Designing a minibinder for a Zophobas morio methyltransferase-like protein

How does a small helical protein hold on to a surface that mixes oily side chains with polar groups? Covering the oily parts is favorable, but any polar group buried along the way gives up its water and needs a new partner. That is the problem at this site on the juvenile hormone acid O-methyltransferase-like protein of Zophobas morio. All the structures and binding effects described here come from prediction, not measurement.

The target sequence, which may be one domain of the protein: MRNIFTLLKPGGNLFASVIVDSALFEICDNMTKKQKWPPAMVHFKINPYRGVDKPEAKLRFFLEQAGFDVQFCKFEERTYIFDGFRHFLDFALAIVPVLNVASQNKQVQFVEDFTRETRNADKLSIKKSGGGEKVVMSYSVLVVCASRA

The 84-residue starting binder: SRERRRLIRESRRLAGEIEAGREVPAEEIEQLMRDMARYASENPDHGLDFQLYLARLGLEAAGSSAPRQTVAKALFEAAARHLS

Predicted structure:
């Protein structure tokens, strides 16, 4: 099972969470729209619930059609805090596909553009704290608990 | 807890191996990720779940061993920091 359904309860219960949207996805979109990077170089596999109206209703319906009794299915807004801008960049850039296949010159250009779009993203805040920076990242999640009927 | 401290220690060790240029076998990467997932299920932790989810996306996007090592190192560094 993919990590989006990593929480399983004994006795046939499904407990899972799925990240629907995040500031990282916003940044990657802007890399394509504003900085003209090809979508194949900056995008992850599309989450089927991103951009969906009432994504919790869509997931509940899918599970009910699959024979689950759904105890709850919620759509939640959350934040994650990176303890430093360098820490955010190191994590985010490590998981973006372009850096795996791009030439050194393209990697440098990508990092410059990515850093610029990070500063422009609506779902991401950079806050000074003491001698360092904290990066507050907004994301949304579907949380579900269900059991086999 | 003892498992929390073990996860921190193992994350730092494996991240250090990768930083030193040594390849960590894929099975070791996957096992530590499974241990983290189990820990997060037994000790609910939104931050660890977030890191694991994004790392899985990165591993799925990686086409070869070297990019997977890069993703794993980033995950283990972030997880060790988070759990500390």
């Amino acid at each position: 099972m993919r990590n989006i359904f990593t929480l399983l309860k004994p006795g046939g219960n499904l407990f899972a969470s799925v990240i629907v949207d995040s500031a990282l996805f916003e940044i990657c979109d802007n890399m394509t729209k504003k900085q003209k990077w090809p979508p194949a170089m900056v995008h992850f596999k599309i989450n089927p619930y991103r951009g969906v109206d009432k994504p919790e209703a869509k997931l509940r319906f899918f599970l009910e059609q699959a024979g689950f009794d759904v105890q709850f299915c919620k759509f939640e807004e959350r934040t994650y805090i990176f303890d430093g801008f360098r820490h955010f960049l190191d994590f985010a850039l490590a998981i973006v596909p372009v850096l795996n296949v791009a030439s050194q010159n393209k990697q440098v250009q990508f990092v410059e553009d990515f850093t610029r779009e990070t500063r422009n993203a609506d779902k991401l805040s950079i806050k000074k704290s003491g001698g360092g920076e904290k990066v507050v990242m907004s994301y949304s999640v579907l949380v579900v608990c269900a059991s086999r009927a | 807890s003892r498992e929390r401290r073990r996860l921190i220690r193992e994350s730092r060790r494996l991240a250090g191996e990768i930083e030193a240029g040594r390849e960590v076998p894929a099975e070791e990467i996957e096992q530590l990720m499974r241990d983290m997932a189990r820990y997060a299920s037994e000790n609910p932790d939104h931050g660890l779940d977030f890191q694991l989810y994004l790392a899985r996306l990165g591993l799925e996007a990686a086409g070869s061993s070297a990019p997977r090592q890069t993703v794993a190192k980033a995950l283990f560094e972030a997880a060790a920091r988070h759990l500390s």

The binder's third and fourth helices face target strands carrying Ser17, Ile19, Arg78 and Tyr80, helices carrying Leu24, Phe91 and Ile95, and a loop around Pro97. Each variant is built on the best design so far, the working design, and compared with it.

Is Y53Q+A62P worth making? The binder's Tyr53 rests on target Val18 and Ile19, while Ala62 grazes target Asn100. Probably, yes: binding is predicted to rise, and both substitutions enter the working design. Gln53 keeps the packing and adds hydrogen bonds to the backbone of target Ser17 and Ile19, while Pro62 only brushes target His43. An amide suits exposed strand backbone, which may explain the gain, though the substitutions are not tested apart.

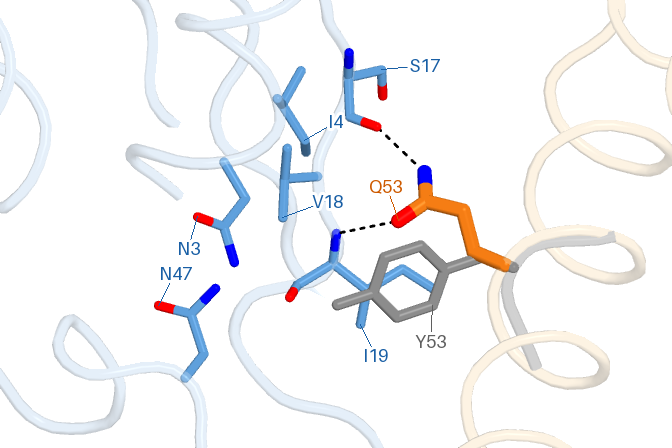
Y53Q beside target Ser17, Val18 and Ile19, with the old side chain gray, the new one orange and the target's residues blue. The close-ups each come from a single predicted structure, whose polar contacts are dashed; the discussion ignores those that don't recur across predictions.

With A55L+L75E, is binding tightened or loosened? The binder's Ala55 and Leu75 lightly touch target Ile95 and Phe91, respectively. Greatly loosened, by the prediction, and no reliable bound arrangement emerges. Extra bulk or a charge beside this oily patch could be responsible, as could disturbed packing within the binder.

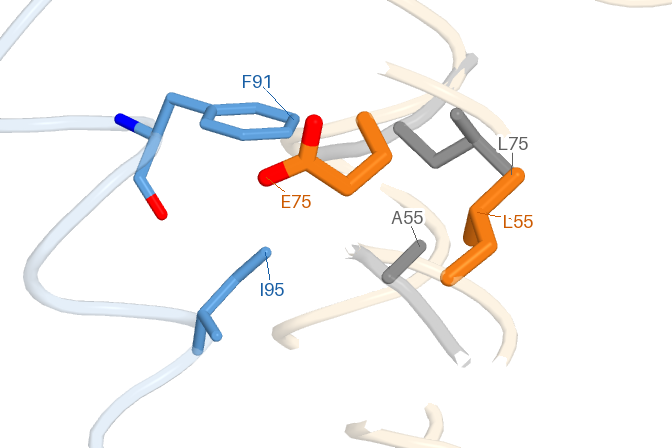
A55L+L75E laid onto the earlier design's pose, near target Phe91 and Ile95.

Does H46L+Q53V enhance binding? The binder's His46 leans on target Arg78, and Gln53 bonds to the backbone of target Ser17 and Ile19. No, predicted binding is sharply diminished, and the binder's placement becomes uncertain. Valine's side chain cannot make those hydrogen bonds and is less comfortable in a helix, but losing the histidine may matter too.

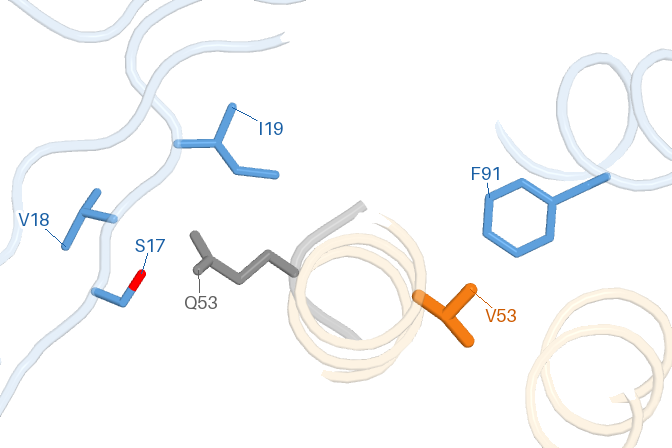
Q53V overlaid on the earlier pose, with target Ser17, Val18 and Ile19.

Would D49S+A74D bind better or worse? The binder's Asp49 hydrogen-bonds to target Ser17, and Ala74 sits lightly against target Asp90, Phe91 and Ala94. Much worse, the model suggests, with no convincing complex. Asp74 would put a negative charge near both Asp90 and an aromatic ring, a plausible penalty, although the serine's share is unknown.

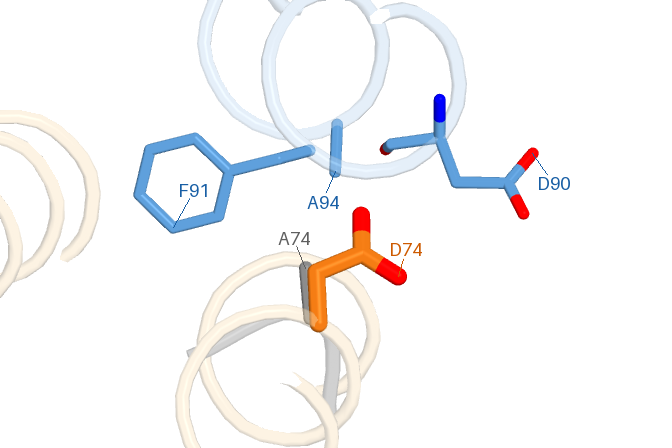
A74D set on the earlier pose, facing target Asp90, Phe91 and Ala94.

Is H46E alone worthwhile? It puts an acid where the binder's histidine packs against the positively charged target Arg78. Probably not: predicted binding falls steeply, and the binder finds no dependable position. Opposite charges do not guarantee a salt bridge, and the histidine ring may offer a fit that glutamate lacks.

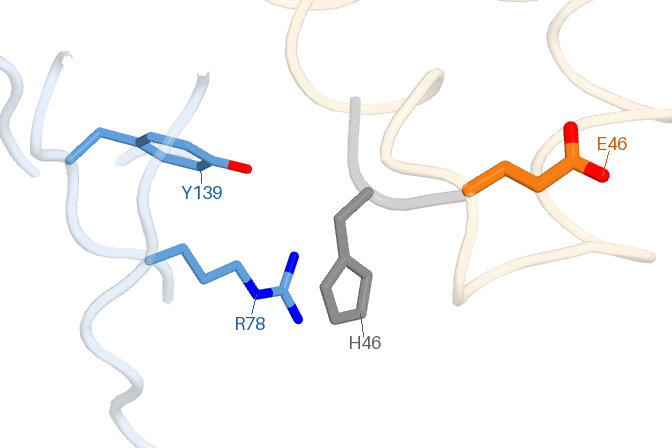
H46E superimposed on the earlier pose, near target Arg78 and Tyr139.

Does L54E+A61P tighten or loosen the hold? The binder's Leu54 nestles among target Ile19, Leu24 and Phe91, while Ala61 skims target His43. It loosens it greatly in the model, which cannot place the binder with confidence. Burying a carboxylate among oily groups is costly and is a likely cause, though proline could also distort the binder's loop.

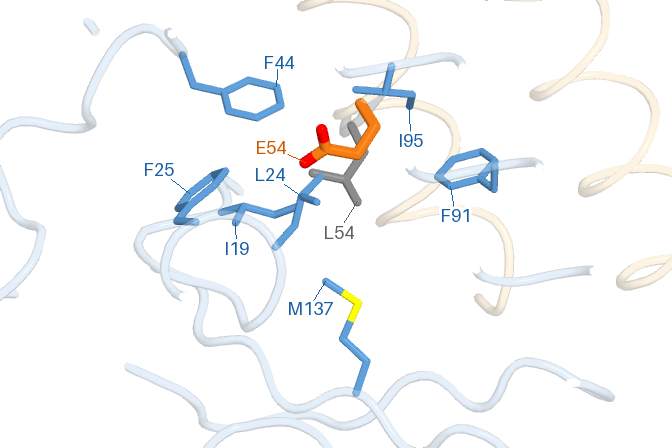
L54E laid onto the earlier pose, among target Ile19, Leu24 and Phe91.

Is binding enhanced by L54Q+P62A? This swaps the same leucine for an uncharged amide and removes the binder's proline beside target His43. No, it is predicted to be diminished. Gln54 still lies against target Ile19, Leu24 and Phe91 and reaches Ile95, but Ala62 makes no lasting contact, and Gln53 loses its bond to the target's Ile19 backbone. A new salt bridge from Asp49 to target Arg78 does not make up the difference. The pocket probably prefers a nonpolar occupant, though the proline's removal may contribute.

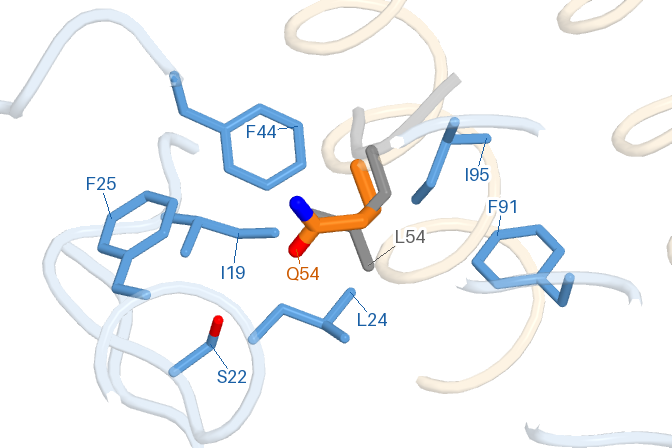
L54Q surrounded by target Ile19, Leu24, Phe91 and Ile95.

Would A61Q+P67K fare better or worse? The binder's Ala61 hardly meets target His43, and Pro67 lies against target Asn100. Better, according to the prediction, so both substitutions are carried forward. Gln61 packs against target Pro97, and Lys67 hydrogen-bonds to the backbone of target Ala94 and Val96. Carbonyls at the end of a helix often lack partners, and lysine can donate to them as proline cannot. Either new contact could account for the gain.

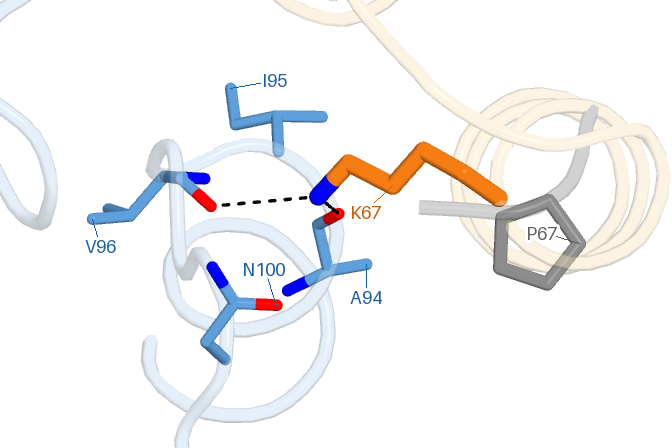
P67K next to target Ala94, Val96 and Asn100.

Is H46E worth making in this updated design, where the binder's His46 still rests on target Arg78? Probably not, since binding is predicted to fall. Glu46 makes no consistent contact with the target, so the packing is lost and no salt bridge replaces it. The drop is smaller than before, perhaps because the rest of the interface now holds better.

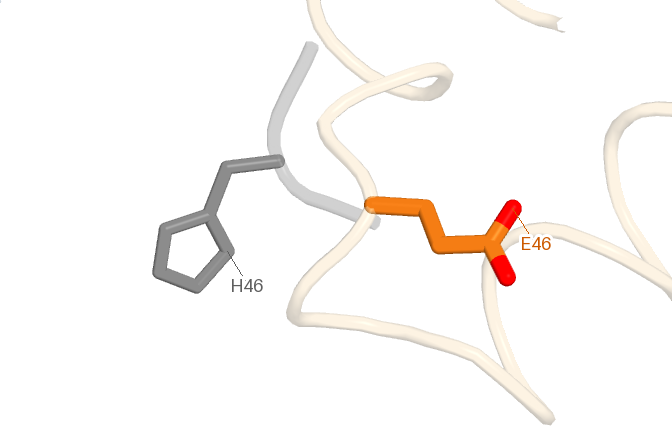
H46E with the old binder laid onto the new pose, and no target residue near enough to draw.

With Q51L, is binding tighter or looser? The binder's Gln51 hydrogen-bonds to target Tyr80 and packs against it and Phe91. Tighter, by the look of the model, and Leu51 joins the working design. It touches target Tyr80, Phe82 and Phe91, taking over the Phe82 contact from Phe50, while the binder's His82 now hydrogen-bonds to Tyr80. Leucine likely suits this aromatic cluster better than an amide, especially as the tyrosine finds another polar partner.

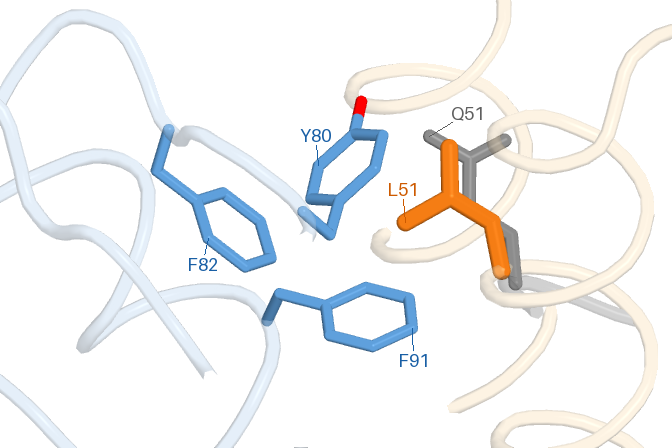
Q51L among target Tyr80, Phe82 and Phe91.

Does D49N+F50L enhance binding? The binder's Asp49 bonds to target Ser17, and Phe50 sits among target Ile19, Tyr80, Met137 and Tyr139. No, predicted binding is essentially unaltered, and the working design stands. Asn49 drifts out of steady contact, Leu50 keeps the phenylalanine's neighbors, and Leu54 picks up target Phe25. Neither the serine bond nor the ring seems essential, although opposing effects could be canceling.

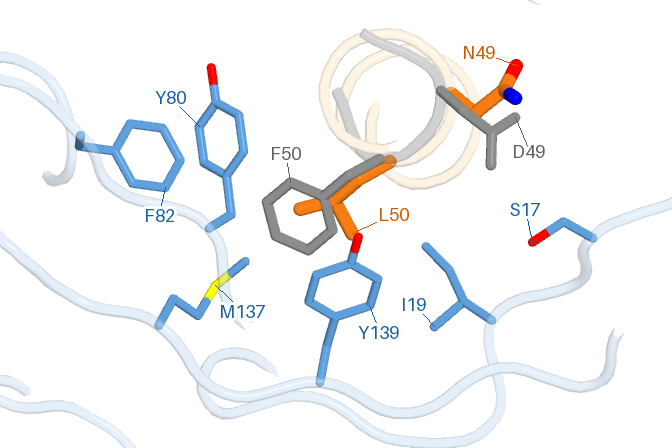
D49N+F50L with target Ser17, Ile19, Tyr80, Met137 and Tyr139.

Would L54M+L75F bind better or worse? The binder's Leu54 now contacts target Ile19 and Phe91, and Leu75 just reaches Phe91. Neither: the prediction is about the same, and the pair is not kept. Met54 adds target Leu24, Phe75 stays peripheral, and Ala74 loses its packing on target Phe91. Unlike glutamate and glutamine, methionine keeps position 54 oily, which is probably why it is tolerated.

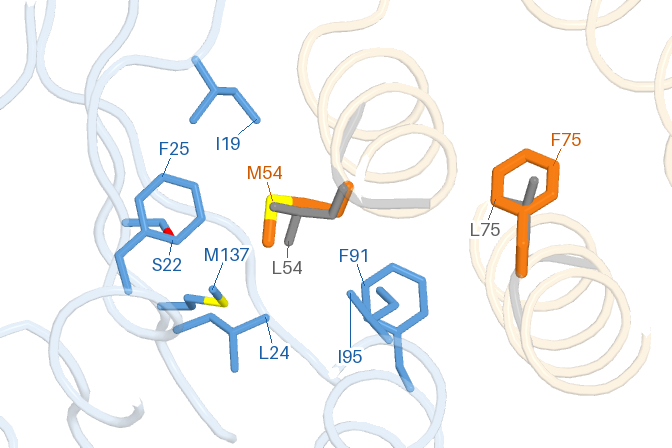
L54M+L75F near target Ile19, Leu24 and Phe91.

Is G58Q worth it, given that the binder's Gly58 only grazes target Ile95? Not for binding, as no real change is expected, and glycine stays. Gln58 reaches target Pro97, but Gln61 lets go of it. One contact appears simply to replace another.

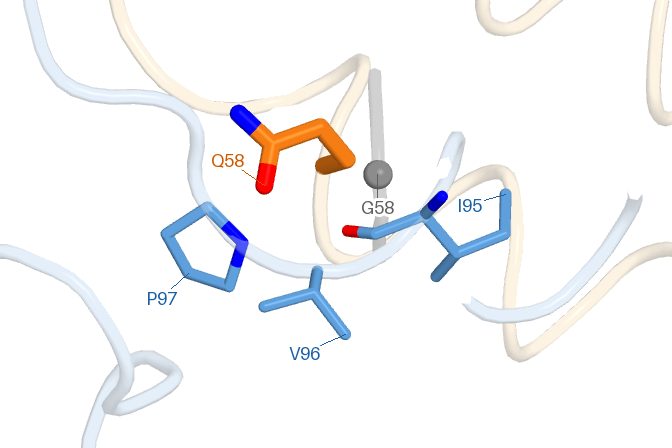
G58Q beside target Ile95, Val96 and Pro97.

Does L51Q+Q53F tighten or loosen binding? The binder's Leu51 sits in the target's aromatic cluster, and Gln53 bonds to the backbone of target Ser17 and Ile19. It loosens it greatly in the prediction, leaving no trustworthy pose. An earlier working design docked with Gln51 and differs from this variant only at position 53, which points to Phe53. Its side chain cannot hydrogen-bond to the strand, and it lacks even the hydroxyl of the original tyrosine.

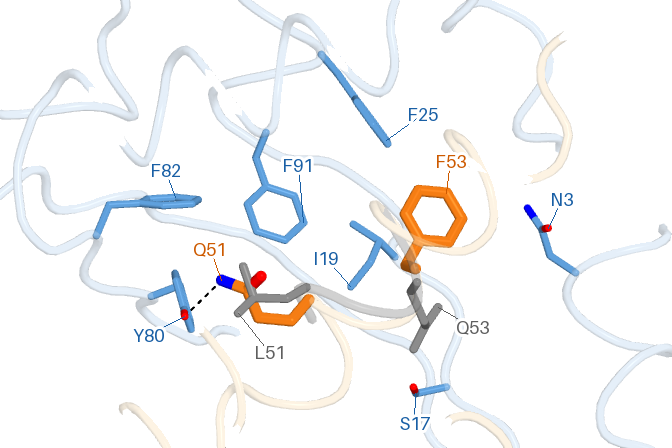
L51Q+Q53F with target Ser17, Ile19, Tyr80, Phe82 and Phe91.

Is binding enhanced by F50L+Q53E? This shrinks the binder's ring between target Ile19 and Tyr139 and puts a charge on the glutamine that bonds to the target's backbone. No, computed binding is essentially unaltered, so neither is adopted. Leu50 again preserves the packing. Glu53 lies on target Val18 and Ile19 and keeps the Ile19 backbone bond, losing the one to Ser17. A similarly shaped hydrogen-bond acceptor seems to be enough here.

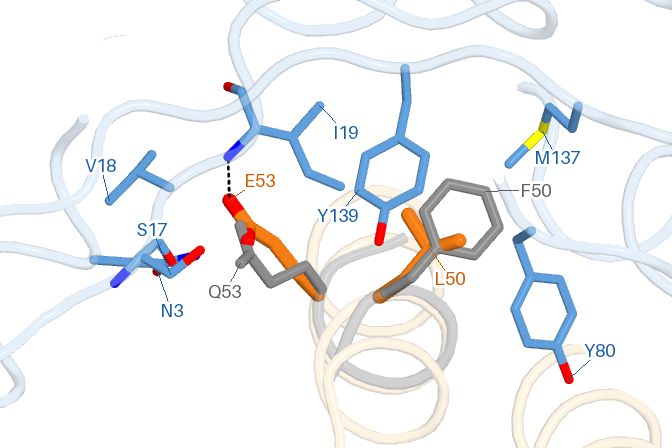
F50L+Q53E alongside target Ser17, Val18, Ile19 and Tyr139.

Would E60R+L75R do better or worse? The binder's Glu60 is in slight contact with target Arg2 and Lys45, and Leu75 with target Phe91. Far worse, the prediction says. Arg60 packs against Lys45 and brings its positive charge close to Arg2. Arg75 remains at the fringe of Phe91, and Ala74 loses its packing there. Repulsion is a likely contributor, but both variants that put a charge at position 75 do badly, so that substitution may share the blame.

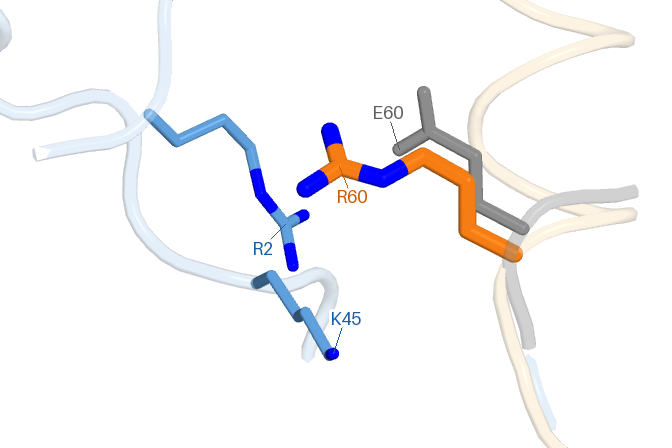
E60R facing target Arg2 and Lys45.

The best design overall carries Q51L+Y53Q+A61Q+A62P+P67K. It is predicted to bind far better than the starting binder, and its interface is modelled with confidence.

Its sequence: SRERRRLIRESRRLAGEIEAGREVPAEEIEQLMRDMARYASENPDHGLDFLLQLARLGLEQPGSSAKRQTVAKALFEAAARHLS

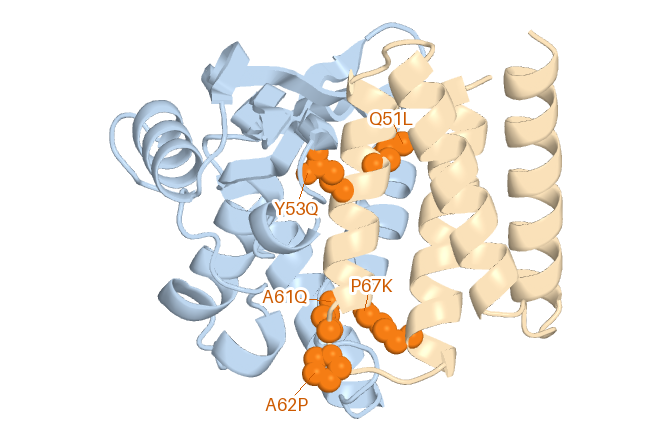
The whole final complex, with the target pale blue, the binder pale orange and the side chains that differ from the start as orange spheres.

For this target, the predictions favor an oily center with well-placed polar groups around it. Binder positions 50, 51 and 54 suit hydrophobic side chains against target Ile19, Tyr80, Phe82 and Phe91, with leucine apparently acceptable at 50 and methionine at 54. Leu57 covers target Phe25 and Phe44, and the small Ala74 and Ala78 lie against Phe91, though of these only position 74 is varied.

Around that center, the predictions favor glutamine, or perhaps glutamate, at 53 to meet the strand backbone, and histidine over glutamate at 46 beside target Arg78. They also favor Gln61 and Lys67 as a pair, bonding to the target's backbone from Ala94 to Val96. They argue against a polar residue at 54, a purely nonpolar one at 53, charges at 74 or 75, and a positive charge at 60 near target Arg2. Most of those warnings come from paired substitutions, so they are less certain than the preferences for His46 and Leu51.